Side-chain replacements in a nanobody against RidA

The target was the enamine deaminase RidA from Alphaproteobacteria: MPLSRGVAAGGFIFVSGQLGFGPDGELVEGGVSVQTQKTLLNIEAILQQAGATLDDVVKVTGWLASETDFPLFNEVYGAFFKFSPPARSMVVSKLLIPGALVELEAVAVCKT

The starting nanobody, numbered sequentially along its chain: EVQLVESGGGLVQAGGSLRLSCVASGITISTRFLAWYRQPPGNERDWVATIYRDIEFYADSVKGRFTVSRDNAKNTLYLQMNSLEPEDTATYYCWDLTDDIWGQGTLVTVSS

Folding the sequences together gives this model.
Amino acid sequence: MPLSRGVAAGGFIFVSGQLGFGPDGELVEGGVSVQTQKTLLNIEAILQQAGATLDDVVKVTGWLASETDFPLFNEVYGAFFKFSPPARSMVVSKLLIPGALVELEAVAVCKT
Amino acid sequence: EVQLVESGGGLVQAGGSLRLSCVASGITISTRFLAWYRQPPGNERDWVATIYRDIEFYADSVKGRFTVSRDNAKNTLYLQMNSLEPEDTATYYCWDLTDDIWGQGTLVTVSS
Repeated sequence: MPLSRGVAAGGFIFVSGQLGFGPDGELVEGGVSVQTQKTLLNIEAILQQAGATLDDVVKVTGWLASETDFPLFNEVYGAFFKFSPPARSMVVSKLLIPGALVELEAVAVCKT
Repeated sequence: EVQLVESGGGLVQAGGSLRLSCVASGITISTRFLAWYRQPPGNERDWVATIYRDIEFYADSVKGRFTVSRDNAKNTLYLQMNSLEPEDTATYYCWDLTDDIWGQGTLVTVSS
């Protein structure tokens, strides 16, 4: 695919949209709850390569396959962003990967 | 060598309790995204619970009855199962969702 997982520019790290892919390359089982958890941890893994963590995230944009998943998505999301939640946009959209329930992209600040 | 070894399964009457253990070697569980999954006889694998640092989530079917925990000194993941029901009958697996490491499973049979 013609994309980078993360790009550092202008004091920020831009993380490509992540899905709930497990280490076996398949979407994790457990519905939107487990997919959201793994998606956020996939974002954190990319940030860690640049010395950052989810605590450095300032903006999240997300896509849900179904509006009915929003309450459970939001419960999980909130557990990972308790203290200073980033700015957030969320919409419902058809996702490109069959079975994907959530996709998130993130912008974090670089640590010097 | 990396291994996850489950134990503590067995036959139990409905309403009873059981504690499963998953002993890890070759990895340090304190930093891992860990899960319990179960496979009922003749059915697909179901998610039971996840734990990452101090964040725990549970499938609706077990919420309030099951508790996931870990003992970092013993490098062991636990699943405390209370108020067991016949539909909890399954082979239970621990899984390291960070690196796709599965245990061999431990069978739990709940009789009425």

All structures and binding effects described here were computed, and none were measured.

The first candidate changed the nanobody from F to A at position 33 in CDR1 and T to F at position 98 in CDR3. F33 had rested against target Q37, K38 and L41, while T98 had grazed target P23 and K38. Per the calculations, the pair appeared to boost binding. A33 only brushed L41, but F98 now lay against it, so a ring reached this leucine from a different loop. Neither replacement could be credited alone. This candidate became the parent, the design on which further replacements were made.

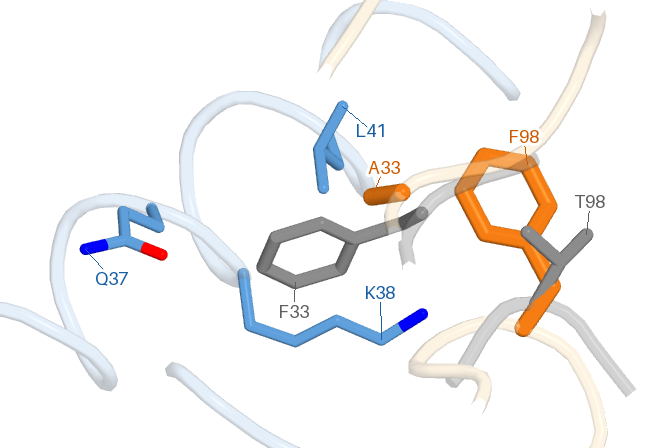
F to A at position 33 and T to F at position 98 near target Q37, K38 and L41, with old side chains gray, new ones orange and target residues blue. Only one of the repeated predictions is pictured each time, with dashes for its possible hydrogen bonds; the text follows the consensus of the predictions, so the two can differ.

Next came Y to Q at position 52 in CDR2. The tyrosine had contacted target L41 and F80 and hydrogen-bonded to target E44. The replacement severely compromised predicted affinity, and no reliable complex emerged. Glutamine can form hydrogen bonds, but it probably could not stand in for a broad ring against the two hydrophobic residues.

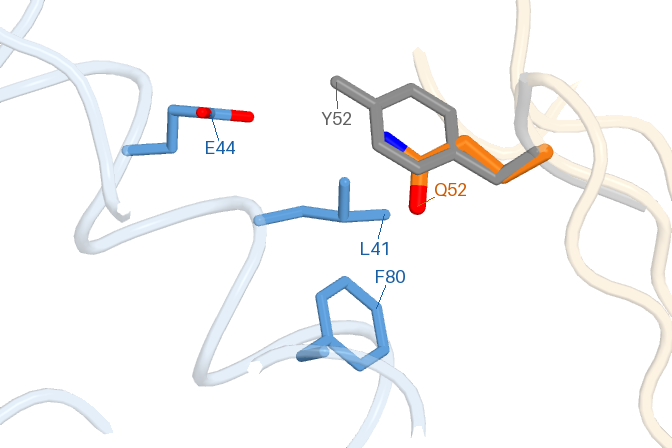
Y to Q at position 52, with target L41, E44 and F80.

F to L at position 57 altered a CDR2 residue lying against target Q37, V76, A79 and F80. Per the model, this probably boosted affinity. L57 gave up F80 but kept the other partners, and nanobody L97 gained contact with target L41. Leucine may simply have fitted this helical surface better than the larger ring. The candidate became the parent.

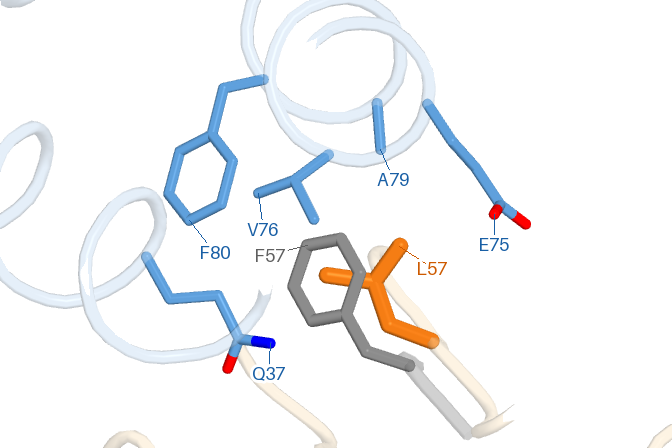
F to L at position 57, with target Q37, E75, V76, A79 and F80.

The next candidate combined R to N at position 53, I to W at 55, L to S at 97 and F to E at 98. R53 had formed a salt bridge with target E44, and I55 had covered target A79 and F80. L97 and F98 had both contacted target L41, with the L97 backbone hydrogen-bonded to target K38. In the prediction, the set appeared to compromise binding badly. The nanobody shifted, W55 met target D55 instead, and the E44 salt bridge vanished, as did the hold of framework Y37 and R45 on target E29. S97 kept the backbone bond, but neither it nor E98 covered L41. The loss of both hydrophobic and charged contacts likely contributed.

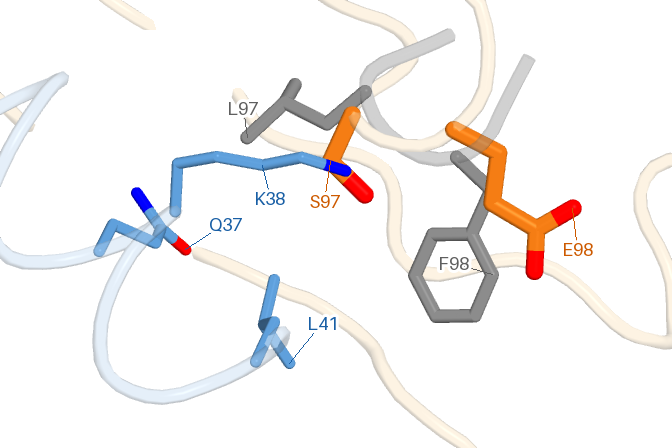
L to S at position 97 and F to E at position 98, with target Q37, K38 and L41.

Another candidate carried D to Q at position 54, L to R at 57, L to F at 97 and D to N at 100. D54 had grazed target K82, and D100 had touched target P23 near the like-charged D24. L57 had lain on target Q37, V76 and A79, and L97 on L41. These replacements sharply reduced predicted affinity and left no trustworthy pose. A long, charged arginine on a largely nonpolar patch was one plausible cause, though it was not tested alone.

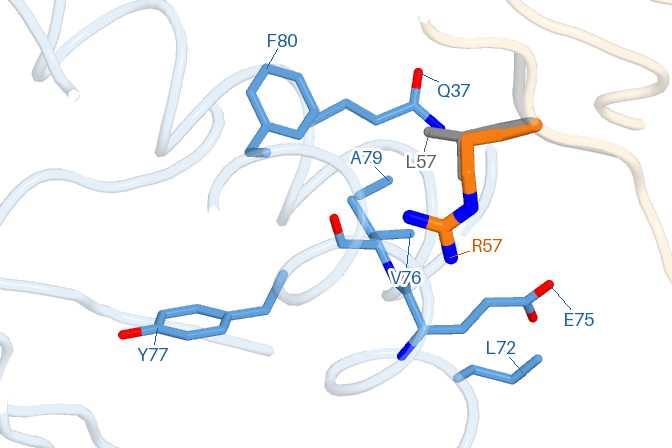
L to R at position 57, overlaid on the parent's pose, with target Q37, V76, A79 and F80.

The same parent then received D to E at position 54, L to Q at 97, F to I at 98 and D to P at 100. The outgoing aspartates had sat by target K82 and P23, and L97 and F98 against target L41. Per the model, affinity probably fell steeply, and the nanobody could not be placed with confidence. A polar residue beside L41 or a proline constraining CDR3 might have been responsible.

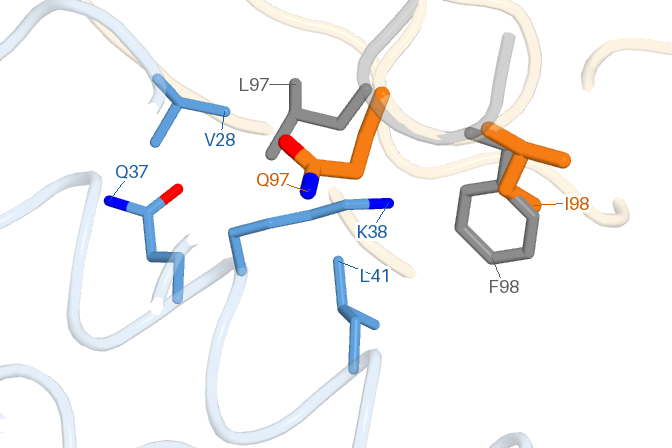
L to Q at position 97 and F to I at position 98, overlaid on the parent's pose, with target V28, Q37, K38 and L41.

A candidate confined to CDR2 had Y to H at position 52, R to Y at 53, I to F at 55 and L to V at 57. Y52 and R53 had bonded to target E44, and Y52, I55 and L57 had together covered target L41, V76, A79 and F80. Per the calculations, binding appeared to suffer greatly, with no dependable pose. Removing the positive charge while reshaping the hydrophobic face probably disturbed too much at once.

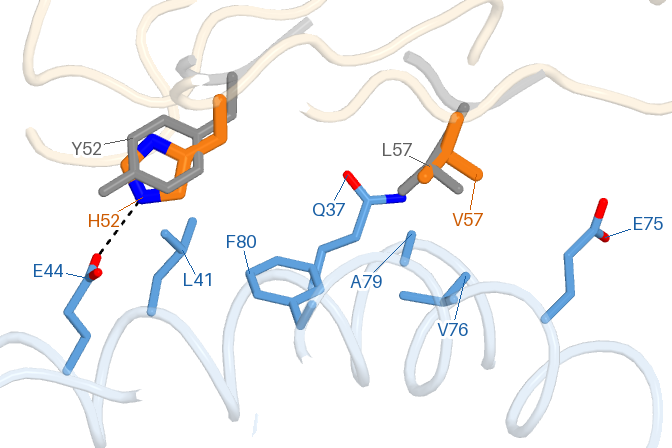
Y to H at position 52 and L to V at position 57, with target L41, E44, V76, A79 and F80.

Then came T to R at position 28, R to K at 53, L to M at 97 and D to G at 100. T28, in CDR1, had made no lasting contact. R53 had paired with target E44, L97 had engaged target K38 and L41, and D100 had sat near target D24. The combination boosted predicted affinity. K53 and M97 preserved their predecessors' interactions, R28 stayed free, and G100 only skimmed target P23. Nanobody A33 also settled against L41, and Y52 against E44. Relief of the repulsion from D24 may have helped, although that replacement was not isolated. This became the parent.

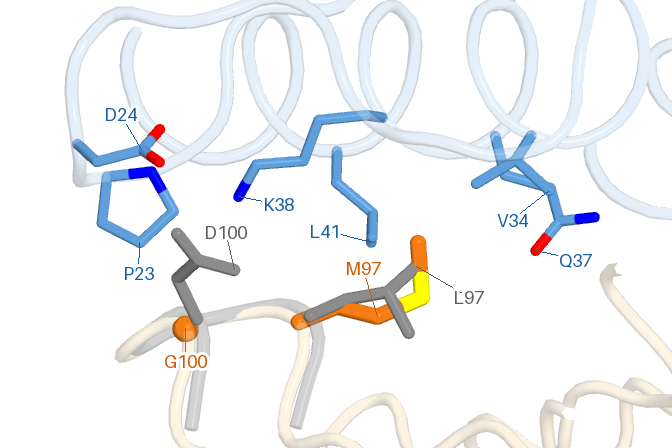
L to M at position 97 and D to G at position 100, with target P23, D24, K38 and L41.

The following candidate had T to L at position 31, R to H at 32, E to L at 56 and D to T at 99. Of the old residues, only D99 had regularly reached the target, lightly, at P23. Per the model, the set probably did not alter affinity. T99 likewise brushed P23 and the others stayed unengaged, though nanobody A33 eased off target L41. These positions seemed too peripheral to matter much, and the parent was kept.

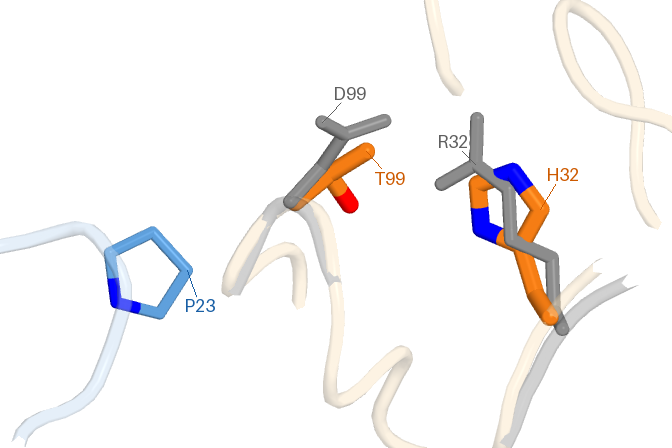
D to T at position 99 and R to H at position 32, with target P23.

F to P at position 98 removed the CDR3 ring resting on target L41. In the prediction, this appeared to be neutral. P98 only grazed target P23 and K38, and nanobody M97 traded L41 for target Q37. The contacts did not explain this tolerance, but the ring was evidently dispensable in this parent, which was retained.

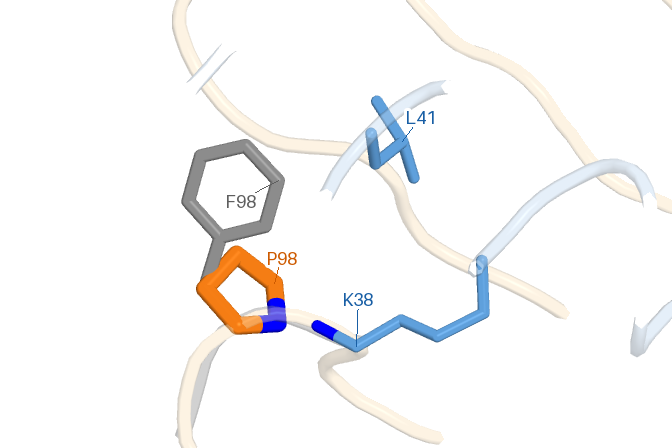
F to P at position 98, with target K38 and L41.

T to E at position 50 changed a CDR2 residue that had nestled against target Q37 and hydrogen-bonded to it. The replacement drastically cut predicted affinity, and no credible complex formed. Glutamate was probably too long for this spot, and burying its charge would have been costly.

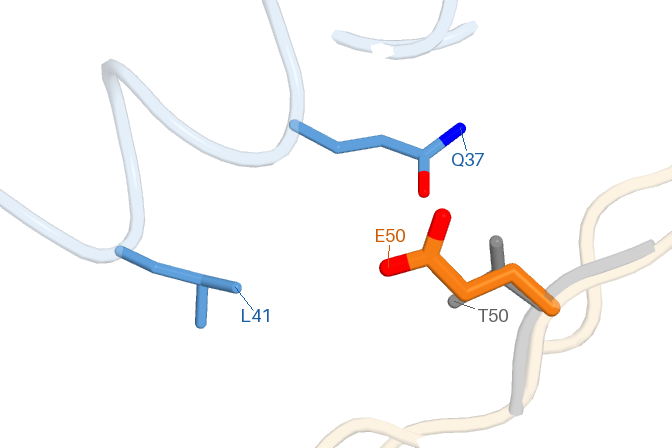
T to E at position 50, overlaid on the parent's pose, with target Q37 and L41.

Y to F at position 52 was paired with F to W at 98. Both old rings had contacted target L41, and Y52 had also touched target F80 and bonded to E44. Per the model, the pair probably lowered affinity. Both new rings still reached L41 and F52 kept F80, but its link to E44 was gone. That pointed to the missing tyrosine hydroxyl, although W98 may have contributed.

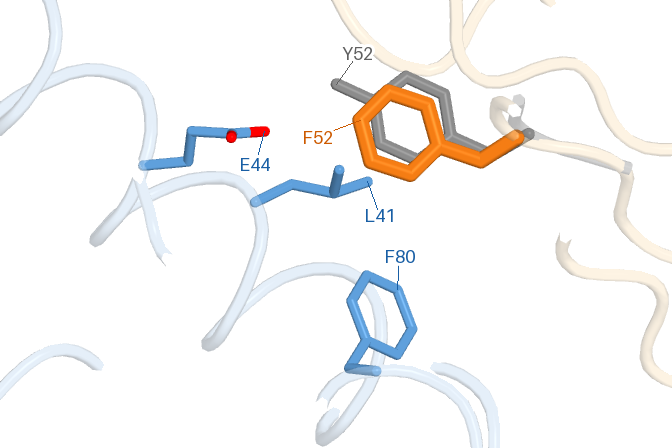
Y to F at position 52, with target L41, E44 and F80.

Another set comprised T to V at position 50, Y to D at 52, K to R at 53 and F to Y at 98. T50 had bonded to target Q37, Y52 and K53 to target E44, and both rings had lain on target L41. Per the calculations, binding appeared heavily compromised. R53 kept the salt bridge, but V50 lost the hydrogen bond, D52 made only glancing contacts, and Y98 left L41, as did nanobody A33 and M97. Exchanging a ring for an acid near the acidic E44 was a likely contributor.

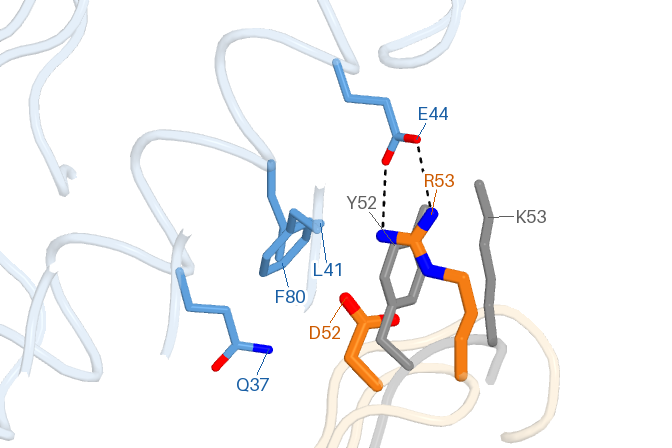
Y to D at position 52 and K to R at position 53, with target Q37, L41, E44 and F80.

D to S at position 54 came with L to P at 57. D54 had skimmed target K82, and L57 had covered target Q37, V76 and A79. The two replacements reduced predicted affinity. S54 still grazed K82, whereas P57 lost A79 and scarcely reached Q37 and V76. Nanobody Y52 also loosened against target E44 and F80. Proline probably filled the space poorly and may have distorted the backbone.

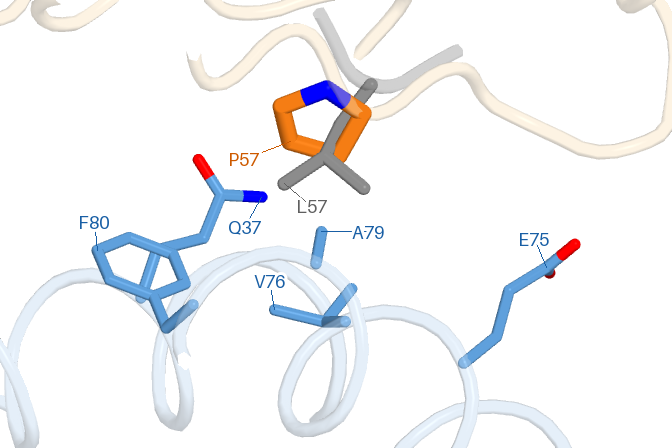
L to P at position 57, with target Q37, V76, A79 and F80.

D to E at position 99 lengthened a CDR3 side chain in faint contact with target P23. Per the model, this probably left affinity unchanged. E99 touched P23 just as lightly, as threonine had, suggesting a tolerant edge position. The parent stayed.

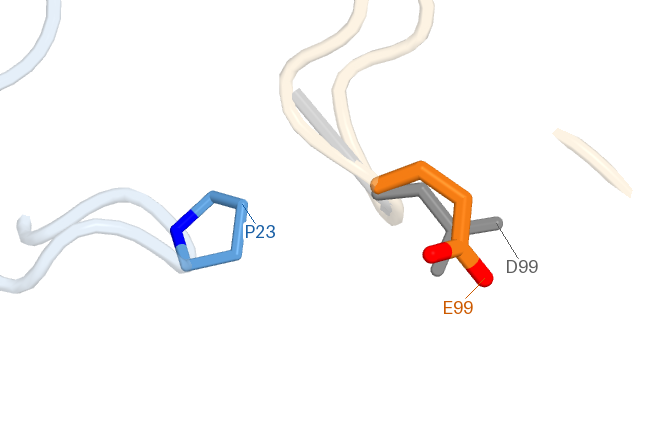
D to E at position 99, with target P23.

Y to K at position 52 was combined with L to G at 57. Y52 had engaged target L41, E44 and F80, and L57 target Q37, V76 and A79. In the prediction, binding appeared to deteriorate sharply, and no convincing pose remained. Lysine could in principle pair with E44, but that was unlikely to repay the loss of both the ring and the leucine.

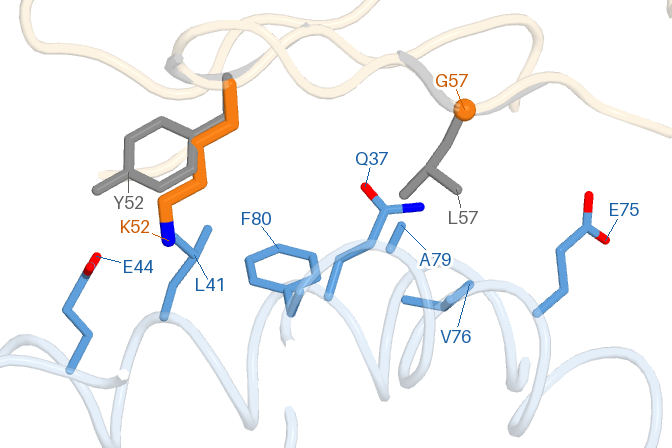
Y to K at position 52 and L to G at position 57, overlaid on the parent's pose, with target L41, E44, V76, A79 and F80.

T to N at position 50 was tried with I to A at 55. T50 had bonded to target Q37, and I55 had lain across target A79 and F80. The pair greatly compromised predicted affinity. N50 kept the hydrogen bond, but A55 no longer reached F80, and nanobody L57 lost A79. Thinner hydrophobic cover seemed the likelier cause, though asparagine could also have fitted poorly.

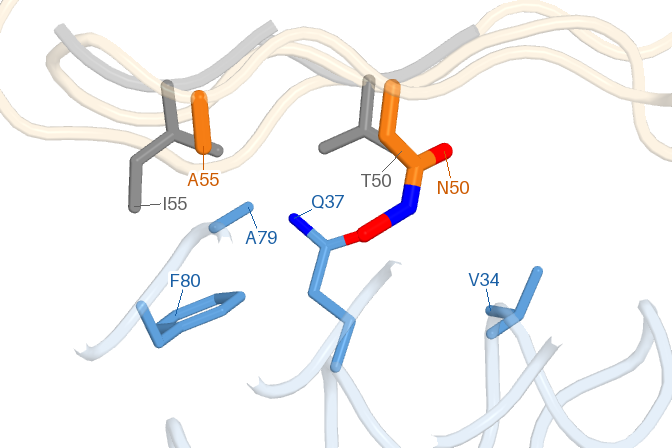
T to N at position 50 and I to A at position 55, with target Q37, A79 and F80.

The best design overall carried R28, A33, K53, L57, M97, F98 and G100 in place of the starting residues. It was predicted to bind far better than the start, in a confidently modelled complex: EVQLVESGGGLVQAGGSLRLSCVASGIRISTRALAWYRQPPGNERDWVATIYKDIELYADSVKGRFTVSRDNAKNTLYLQMNSLEPEDTATYYCWDMFDGIWGQGTLVTVSS

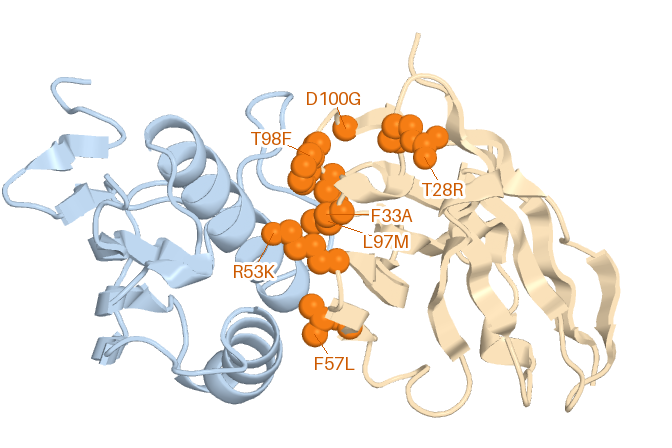
The final complex, with the target pale blue, the nanobody pale orange and the side chains that differ from the start as orange spheres.

The predictions favored a binder whose CDR2 carried the interface, pairing nonpolar cover of the target's helices with well-placed polar groups. They favored a small, uncharged threonine at position 50 for target Q37, and tyrosine at 52, with its ring on target L41 and F80 and its hydroxyl on E44. Lysine or arginine at 53 supplied a salt bridge to E44, while isoleucine at 55 and leucine at 57 covered target V76, A79 and F80.

In CDR3, methionine or leucine at 97 suited target L41, with the backbone bonding to K38. Positions 98 and 99 allowed some variation, and the best design had no acid at 100 beside target D24. Framework Y37 and R45 held target E29, W47 lay on target S33 and V34, and K63 paired with target E75, though these nanobody positions were never varied.

The predictions argued against replacing Y52 or putting glutamate at 50. With less certainty, because the replacements came in groups, they also disfavored losing the positive charge at 53, shortening or charging the hydrophobic side chains at 55 and 57, and placing a polar residue at 97.